The target is subunit IIB of a PTS galactitol transporter from Chloroflexota, part of a bacterial system that couples sugar uptake to phosphorylation. The sequence shown may be a single domain of the protein.

Target sequence: MYKVKIIVVCGSGVAMAMHAAFKLREALEKEKLYVHIDGTGNNELASRIGSYDMVVSNAQVTVKTDKPVFSAIPLITGVGEKELLAQIVAKVKEIQEAKNGAK

Starting design, a 78-residue minibinder: QSAKEYFMYVLTRFVEYIREIFKVNPKRGLEYLEKHKNIADDLYYRVFEKGEIPIKELEEFLEEVEKDKKKIMEEENN

Folding the sequences together gives this model.
């Protein structure tokens, strides 16, 4: 079973990014979705993004990419959190199915 | 280890306060987050990267963010 790889971008708000990553893992495990989550700085994202399926960020992402990018801010503020988590859950399932179907 | 656990407790309380303010005034919630986030990051680095045990500073931070949250919420209820 393919394990979806998520990179969390830690701009100037590293403490907030850590909390957002914790909330994200908790929500995904509630759906029985077991993922790989790593953190990075914004200046390192360009070189690392190729190894990941999805970006979640508490800072503005300036790297050009066709991979899904989600804001971590609703995970901190609670505003729009349910909707964001539903979108991320759906995207994780979509990626997992595509990867399992490909091999 | 206990410093990391206490930091996570403090951080969780800070996020709870952010969320409380955002429910009543999102603009003030953002200002509150921005006002305190750099100290939270400094404490993160001191605990997790430098291995420090800054219990007093963690307590001071928690008191500061709680005091600030109470002031904001009182103003919004009037």
């Amino acid at each position: 079973m393919y394990k979806v790889k998520i990179i969390v971008v830690c701009g100037s708000g590293v403490a907030m990014a850590m909390h957002a990553a914790f909330k994200l893992r908790e929500a995904l495990e509630k759906e029985k979705l077991y993922v790989h989550i790593d953190g990075t700085g914004n200046n390192e994202l360009a070189s690392r993004i190729g190894s990941y399926d999805m970006v979640v960020s508490n800072a503005q992402v300036t790297v050009k990419t066709d991979k899904p990018v989600f804001s971590a801010i609703p995970l901190i503020t609670g505003v729009g959190e349910k909707e964001l988590l539903a979108q991320i859950v759906a995207k994780v399932k979509e990626i997992q199915e595509a990867k399992n179907g490909a091999k | 280890q206990s410093a990391k656990e206490y930091f996570m407790y403090v951080l969780t309380r800070f996020v709870e306060y952010i969320r409380e303010i955002f429910k009543v005034n999102p603009k003030r919630g953002l200002e509150y987050l921005e006002k305190h986030k750099n100290i939270a990051d400094d404490l993160y680095y001191r605990v997790f990267e430098k291995g420090e045990i800054p219990i007093k500073e963690l307590e001071e931070f928690l008191e500061e963010v709680e005091k600030d949250k109470k002031k904001i919420m009182e103003e919004e209820n009037n």

The site on the target is largely nonpolar. It comprises the Ser12–Gly13 loop, a helix bearing Val14, Ala15, Met16, Met18, His19 and Phe22, and a second segment running from Leu75 to Glu81. The binder faces it with helices 1 and 2.

All structures and outcomes here are computed predictions of the interface, and none is a laboratory measurement. Each round mutates the binder and compares the variant with the reference, the best design up to that point.

## Round 1

Phe22Tyr/Lys37Asn ranks far higher than the starting design and becomes the reference. On binder helix 1, Tyr22 keeps the packing that phenylalanine makes against target Thr77 and Val79. On helix 2, Lys37 only grazes target Ser12, whereas Asn37 hydrogen-bonds to its backbone. A short amide plausibly suits this loop better than a long, flexible amine, although the gain cannot be assigned to either mutation alone.

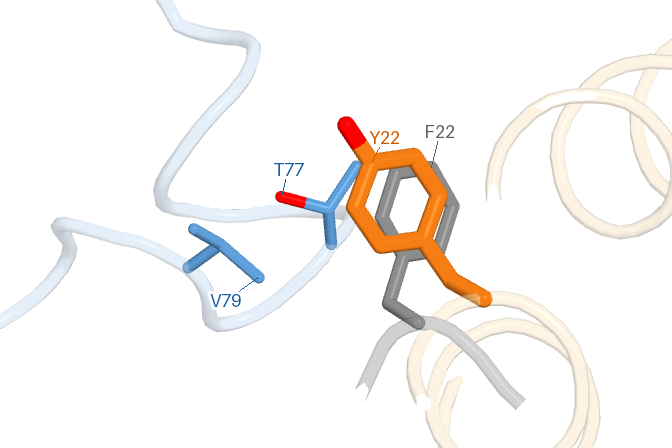
Phe22Tyr beside target Thr77 and Val79, with the old side chain in gray, the new one in orange and target residues in blue. Here and below, any dashes link polar atoms that lie close in one sampled model; a bond that most other predictions lack is treated as absent in the text.

## Round 2

With Tyr44Ala, predicted affinity increases, and the mutation is carried forward. Tyr44 on binder helix 2 lies against target Val14 and Met18, while alanine makes only marginal contact with Met18. Lost packing does not explain an improvement, though the large ring may have crowded this edge of the site.

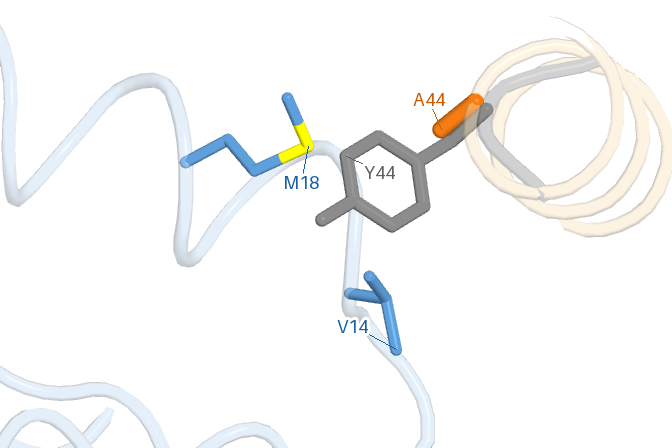
Tyr44Ala with target Val14 and Met18.

## Round 3

Phe48Leu ranks lower than the reference and is dropped. Both side chains pack against target Met18 from binder helix 2, so the contacts alone do not account for the decline. The shorter, branched leucine may fit the methionine less well.

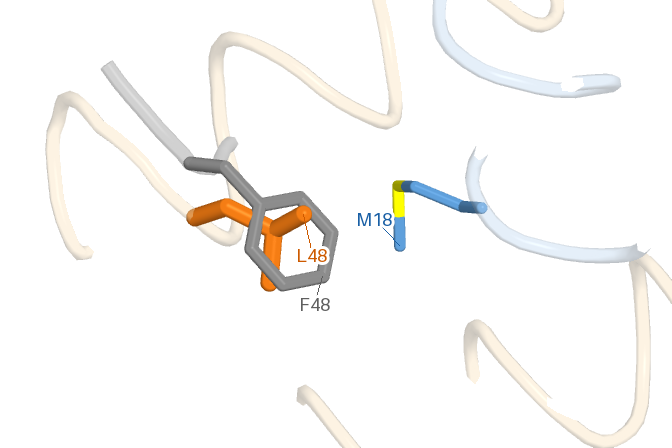
Phe48Leu next to target Met18.

## Round 4

Ile18Trp/Tyr22Leu is expected to be a much weaker binder and is discarded. No reliable binding pose emerges. In the reference, these helix 1 residues cover both parts of the site, Ile18 against target Met16 and Ile76, and Tyr22 against target Thr77 and Val79. Tryptophan could be too bulky and leucine too small.

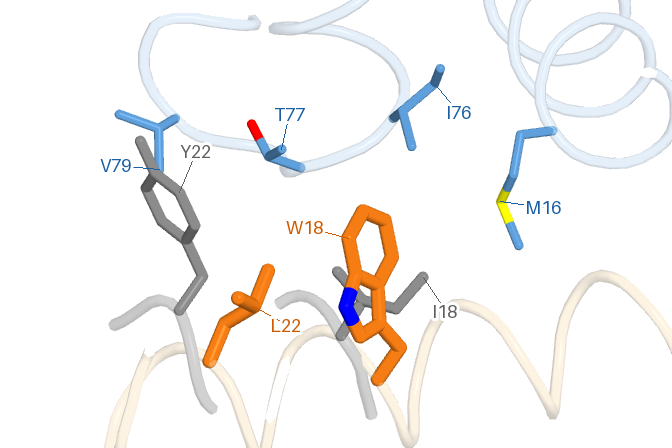
Ile18Trp/Tyr22Leu with target Met16, Ile76, Thr77 and Val79.

## Round 5

Arg19Leu/Phe48Lys ranks far lower, and the reference stands. The variant cannot be placed on the target with confidence. Binder Arg19 hydrogen-bonds to the backbone of target Leu75 and Ile76, packs along Thr77 and Gly78, and forms a salt bridge with Glu81. Leucine cannot make those polar interactions, and Lys48 puts a charge where phenylalanine meets nonpolar target Met18. Either could be costly.

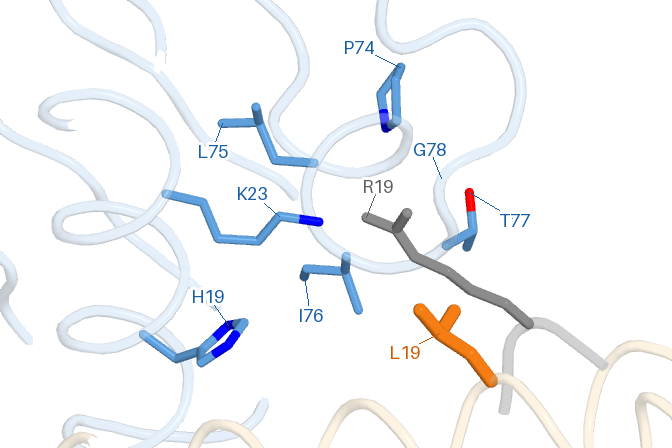
Arg19Leu with target His19, Lys23 and Pro74 through Gly78.

## Round 6

Tyr22Leu alone sharply decreases predicted affinity and is not kept. Leucine still touches target Thr77 but loses Val79, and binder Val15 loses its contact with target Ile76. An aromatic ring appears to provide the reach needed along this segment. This mutation could by itself account for the result of round 4, leaving the effect of Ile18Trp unknown.

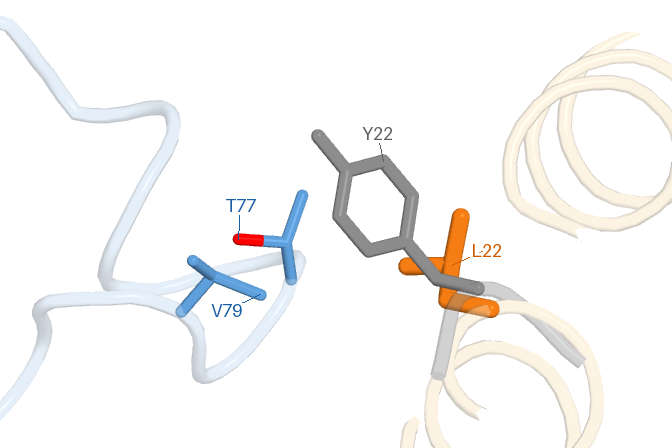
Tyr22Leu beside target Thr77 and Val79.

## Round 7

Asn37Ala ranks far below the reference and is set aside. Alanine cannot keep the side-chain hydrogen bond to the backbone of target Ser12. Packing is also lost between binder Ile18 and target Met16, and between binder Asp41 and target Val14. The asparagine therefore seems to help seat the wider interface.

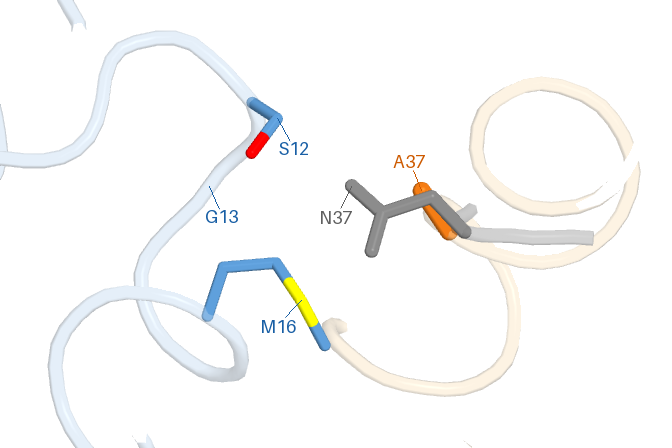
Asn37Ala with target Ser12, Gly13 and Met16.

## Round 8

For Phe7Val/Phe14Ile, predicted affinity decreases steeply, so the reference is unchanged. The two rings on binder helix 1 each meet a target methionine, Phe7 at Met18 and Phe14 at Met16. Aromatic faces generally pack well against methionine, and the smaller, β-branched replacements may leave gaps. With no dependable pose and both rings changed, their roles cannot be separated.

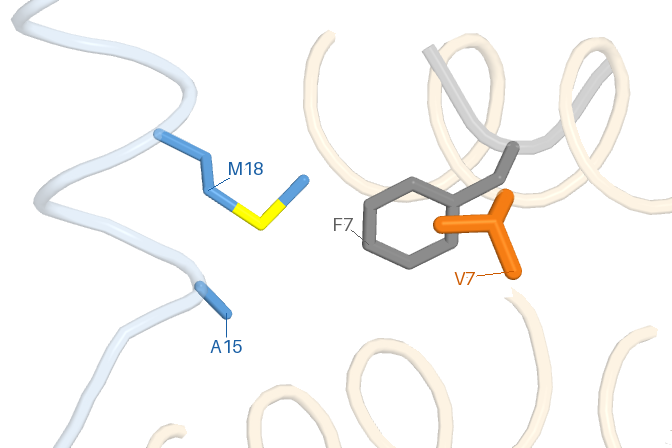
Phe7Val near target Ala15 and Met18.

## Round 9

Leu11Gln/Leu33Ile is expected to bind much more weakly and is dropped. Its position on the target is uncertain. In the reference, binder Leu11 rests on target Ala15 and His19, and binder Leu33 on target Met16. Glutamine brings a polar group into a packed spot, while isoleucine moves a branch closer to the backbone of helix 2. Either may disturb the fit.

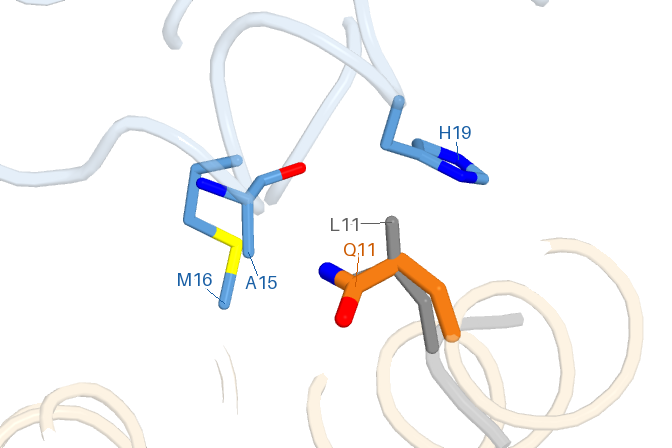
Leu11Gln with target Ala15, Met16 and His19.

## Round 10

Phe14Val/Asn37Phe ranks far lower and is not retained. No credible complex is obtained. Valine removes the binder ring that covers target Met16, and phenylalanine replaces the amide bonded to target Ser12. The loss of that amide is consistent with round 7, but the change at position 14 may also contribute.

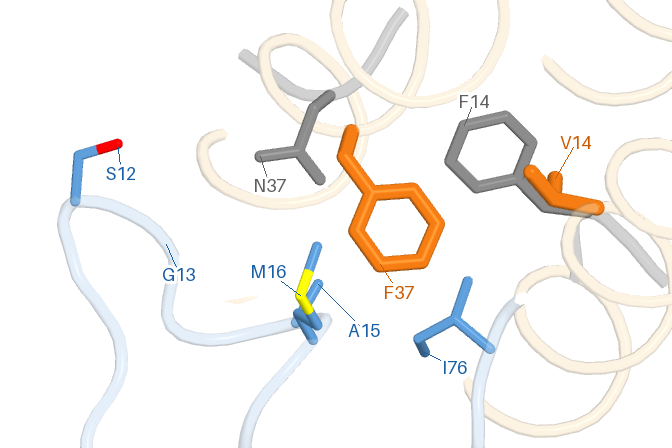
Phe14Val/Asn37Phe with target Ser12, Gly13, Ala15, Met16 and Ile76.

## Round 11

Leu11Tyr/Arg19Val causes a large decrease in predicted affinity, and the reference holds. The binding mode is unresolved. Tyrosine may overfill the space that binder Leu11 occupies against target Ala15 and His19. Valine has neither the length nor the charge to replace arginine's salt bridge with target Glu81.

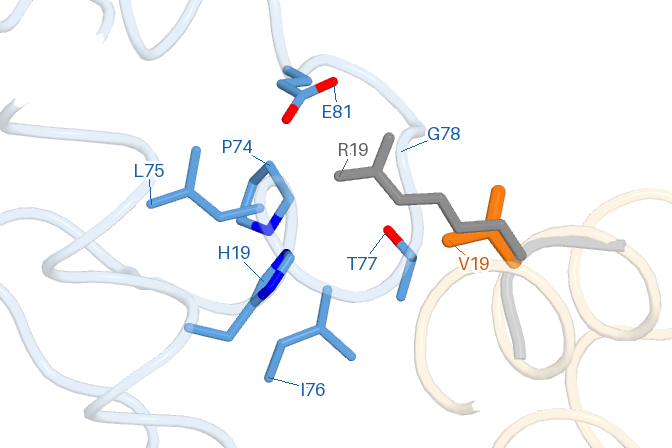
Arg19Val, laid onto the earlier design's pose, with target His19, Pro74 through Gly78, and Glu81.

## Round 12

Arg19Lys/Asp41Asn is expected to be a stronger binder and becomes the new reference. Lys19 keeps the salt bridge with target Glu81 and packs along Ile76, Thr77 and Gly78. It gives up arginine's backbone hydrogen bonds but also sheds a close like-charge approach to target Lys23.

On helix 2, Asn41 retains aspartate's packing on target Gly13 and Val14 and its hydrogen bonds to the backbone of Val14 and Ala15. It adds a bond to the Ser12 backbone, plausibly because an amide can donate as well as accept. Elsewhere, binder Met8 gains target Met18, while binder Val15 and Ile18 lose target Ile76 and Met16, respectively. Either mutation, or both, may underlie the net gain.

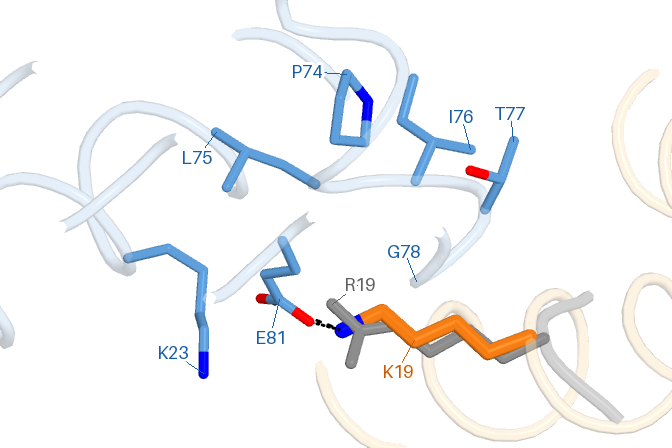
Arg19Lys with target Lys23, Pro74 through Gly78, and Glu81.

## Round 13

Phe14Ala/Ala40Val ranks far lower and is discarded. The variant has no well-defined pose. Alanine strips away the binder ring on target Met16, and valine adds bulk on helix 2 where Ala40 just brushes target Ala15. Every replacement of Phe14 so far accompanies a large decline, which suggests that the ring matters, although each comes with a second mutation.

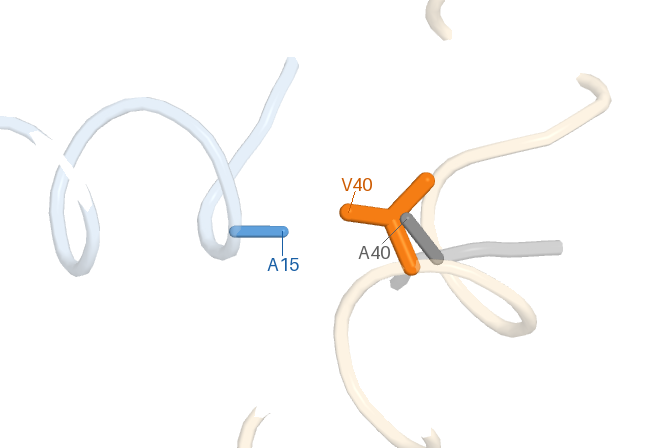
Ala40Val next to target Ala15.

## Round 14

Leu33Met/Phe48Met leaves predicted affinity about the same, and the reference is kept. Binder Met33 loses leucine's packing on target Met16 and only skims Ile76. Binder Met48 still packs on target Met18, and binder Ala44 gains contact with target Ala15. Flexible methionine may adapt at position 48 better than the leucine of round 3, though the two mutations could also offset each other.

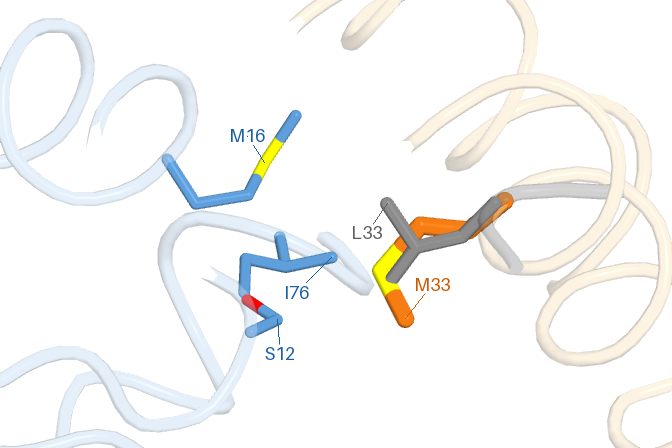
Leu33Met with target Ser12, Met16 and Ile76.

## Round 15

Leu11Trp is expected to be a far weaker binder and is not adopted. This mutation alone is enough to leave the complex without a reliable pose. Binder Leu11 sits against Ala15 and His19 on the target helix, where an indole ring probably has no room. Together with the less conclusive glutamine and tyrosine variants, this points to a medium-sized nonpolar side chain.

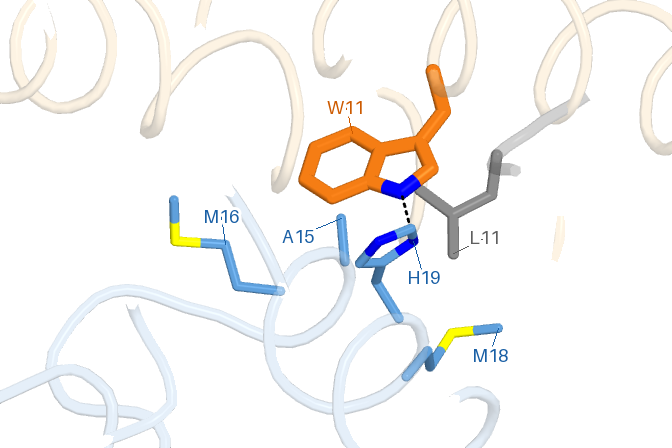
Leu11Trp among target Ala15, Met16, Met18 and His19.

## Round 16

With Lys19Asn, predicted affinity decreases markedly, so lysine stays. Asparagine touches target Thr77 and hydrogen-bonds to the Gly78 backbone, but loses the Glu81 salt bridge and the packing on Ile76 and Gly78. Neither the new bond nor added packing of binder Asn37 on target Ser12 compensates. Position 19 appears to need length and positive charge, which lysine and arginine share.

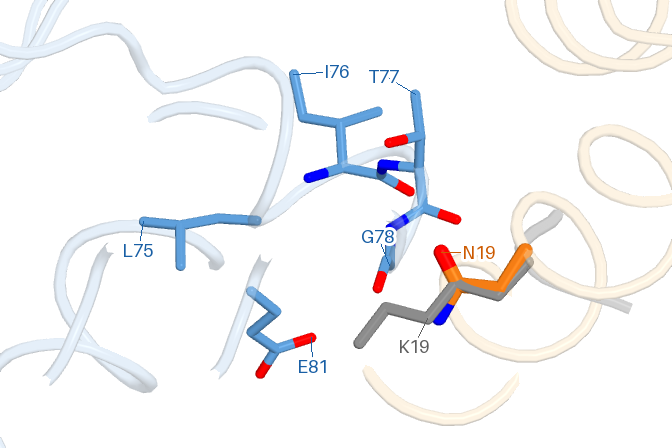
Lys19Asn with target Leu75 through Gly78 and Glu81.

## Round 17

Tyr22Met/Asn41Gln ranks well below the reference, a large drop, and is rejected. Its placement on the target is unreliable. Methionine removes the binder ring from target Thr77 and Val79, as leucine does in round 6. Glutamine keeps the amide, but its extra methylene may push it out of register with the backbone of target Ser12, Val14 and Ala15.

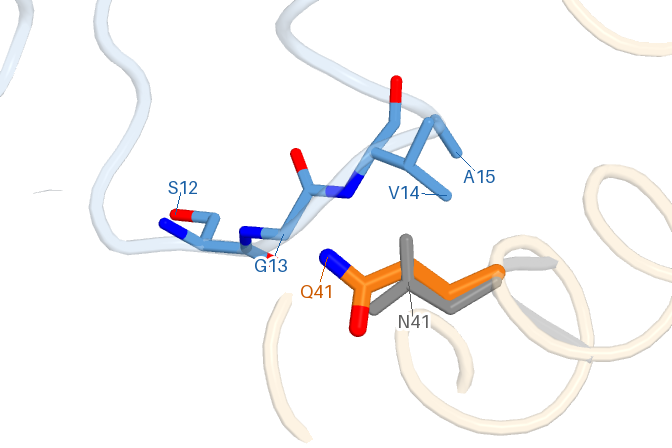
Asn41Gln, laid onto the earlier design's pose, with target Ser12 through Ala15.

## Round 18

Met8Ala/Lys19Asn is expected to bind far more weakly, and the reference remains. No convincing pose is found. Alanine removes the side chain that binder Met8 packs against target Met18 and Phe22, and asparagine gives up the charge that pairs with target Glu81. Lys19Asn is already very costly alone, so the effect of Met8Ala is unclear.

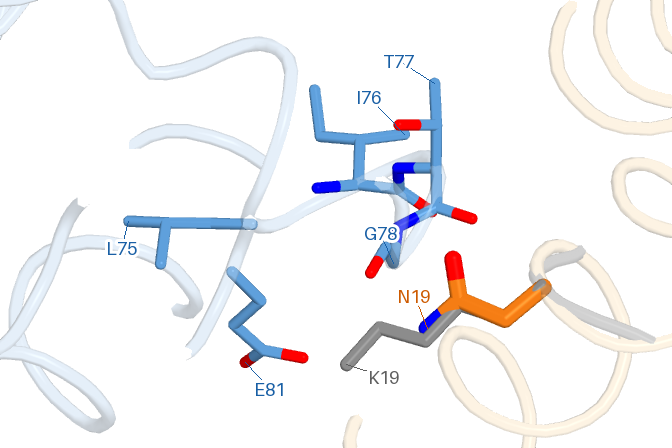
Lys19Asn, laid onto the earlier design's pose, with target Leu75 through Gly78 and Glu81.

## The final design and what the target favors

The best design comes from round 12 and carries Arg19Lys/Phe22Tyr/Lys37Asn/Asp41Asn/Tyr44Ala. It ranks far higher than the starting design, and its interface is predicted with confidence.

Final sequence: QSAKEYFMYVLTRFVEYIKEIYKVNPKRGLEYLEKHNNIANDLAYRVFEKGEIPIKELEEFLEEVEKDKKKIMEEENN

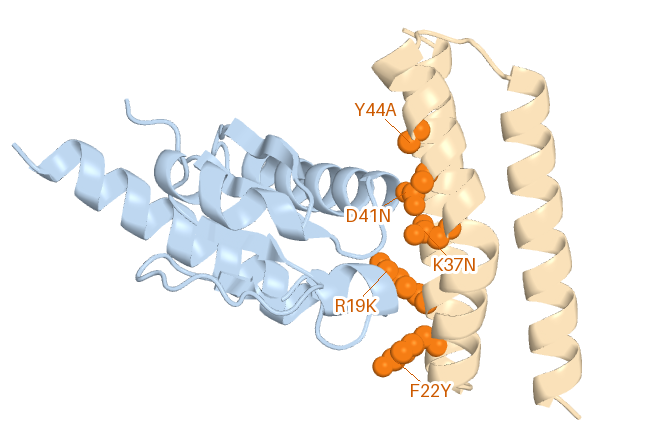
The final complex, with the target in pale blue, the binder in pale orange and the side chains that differ from the start as orange spheres.

The predictions favor a nonpolar center with polar anchors on either side. Along the target helix, binder Leu11 fits against Ala15 and His19, while binder Phe14, Val15 and Leu33 cover target Met16. Binder Phe7, Met8 and Phe48 surround target Met18, and binder Ile18 meets target Ile76. Among these, only positions 11 and 48 are tested singly, and leucine and phenylalanine, respectively, are preferred there.

At the target's Ser12–Ala15 stretch, the predictions favor short side chains that hydrogen-bond to the backbone, supplied by binder Asn37 and Asn41. At the other segment, they favor a long, positively charged residue at binder position 19 to reach target Glu81, and an aromatic ring at position 22 to span target Thr77 and Val79.

The changes to avoid, on this computed evidence, are a bulky ring at binder position 11, a short neutral residue at 19, an aliphatic replacement at 22 and loss of the amide at 37. More contact is not always favored, since alanine at position 44 ranks higher than tyrosine while touching less of the target.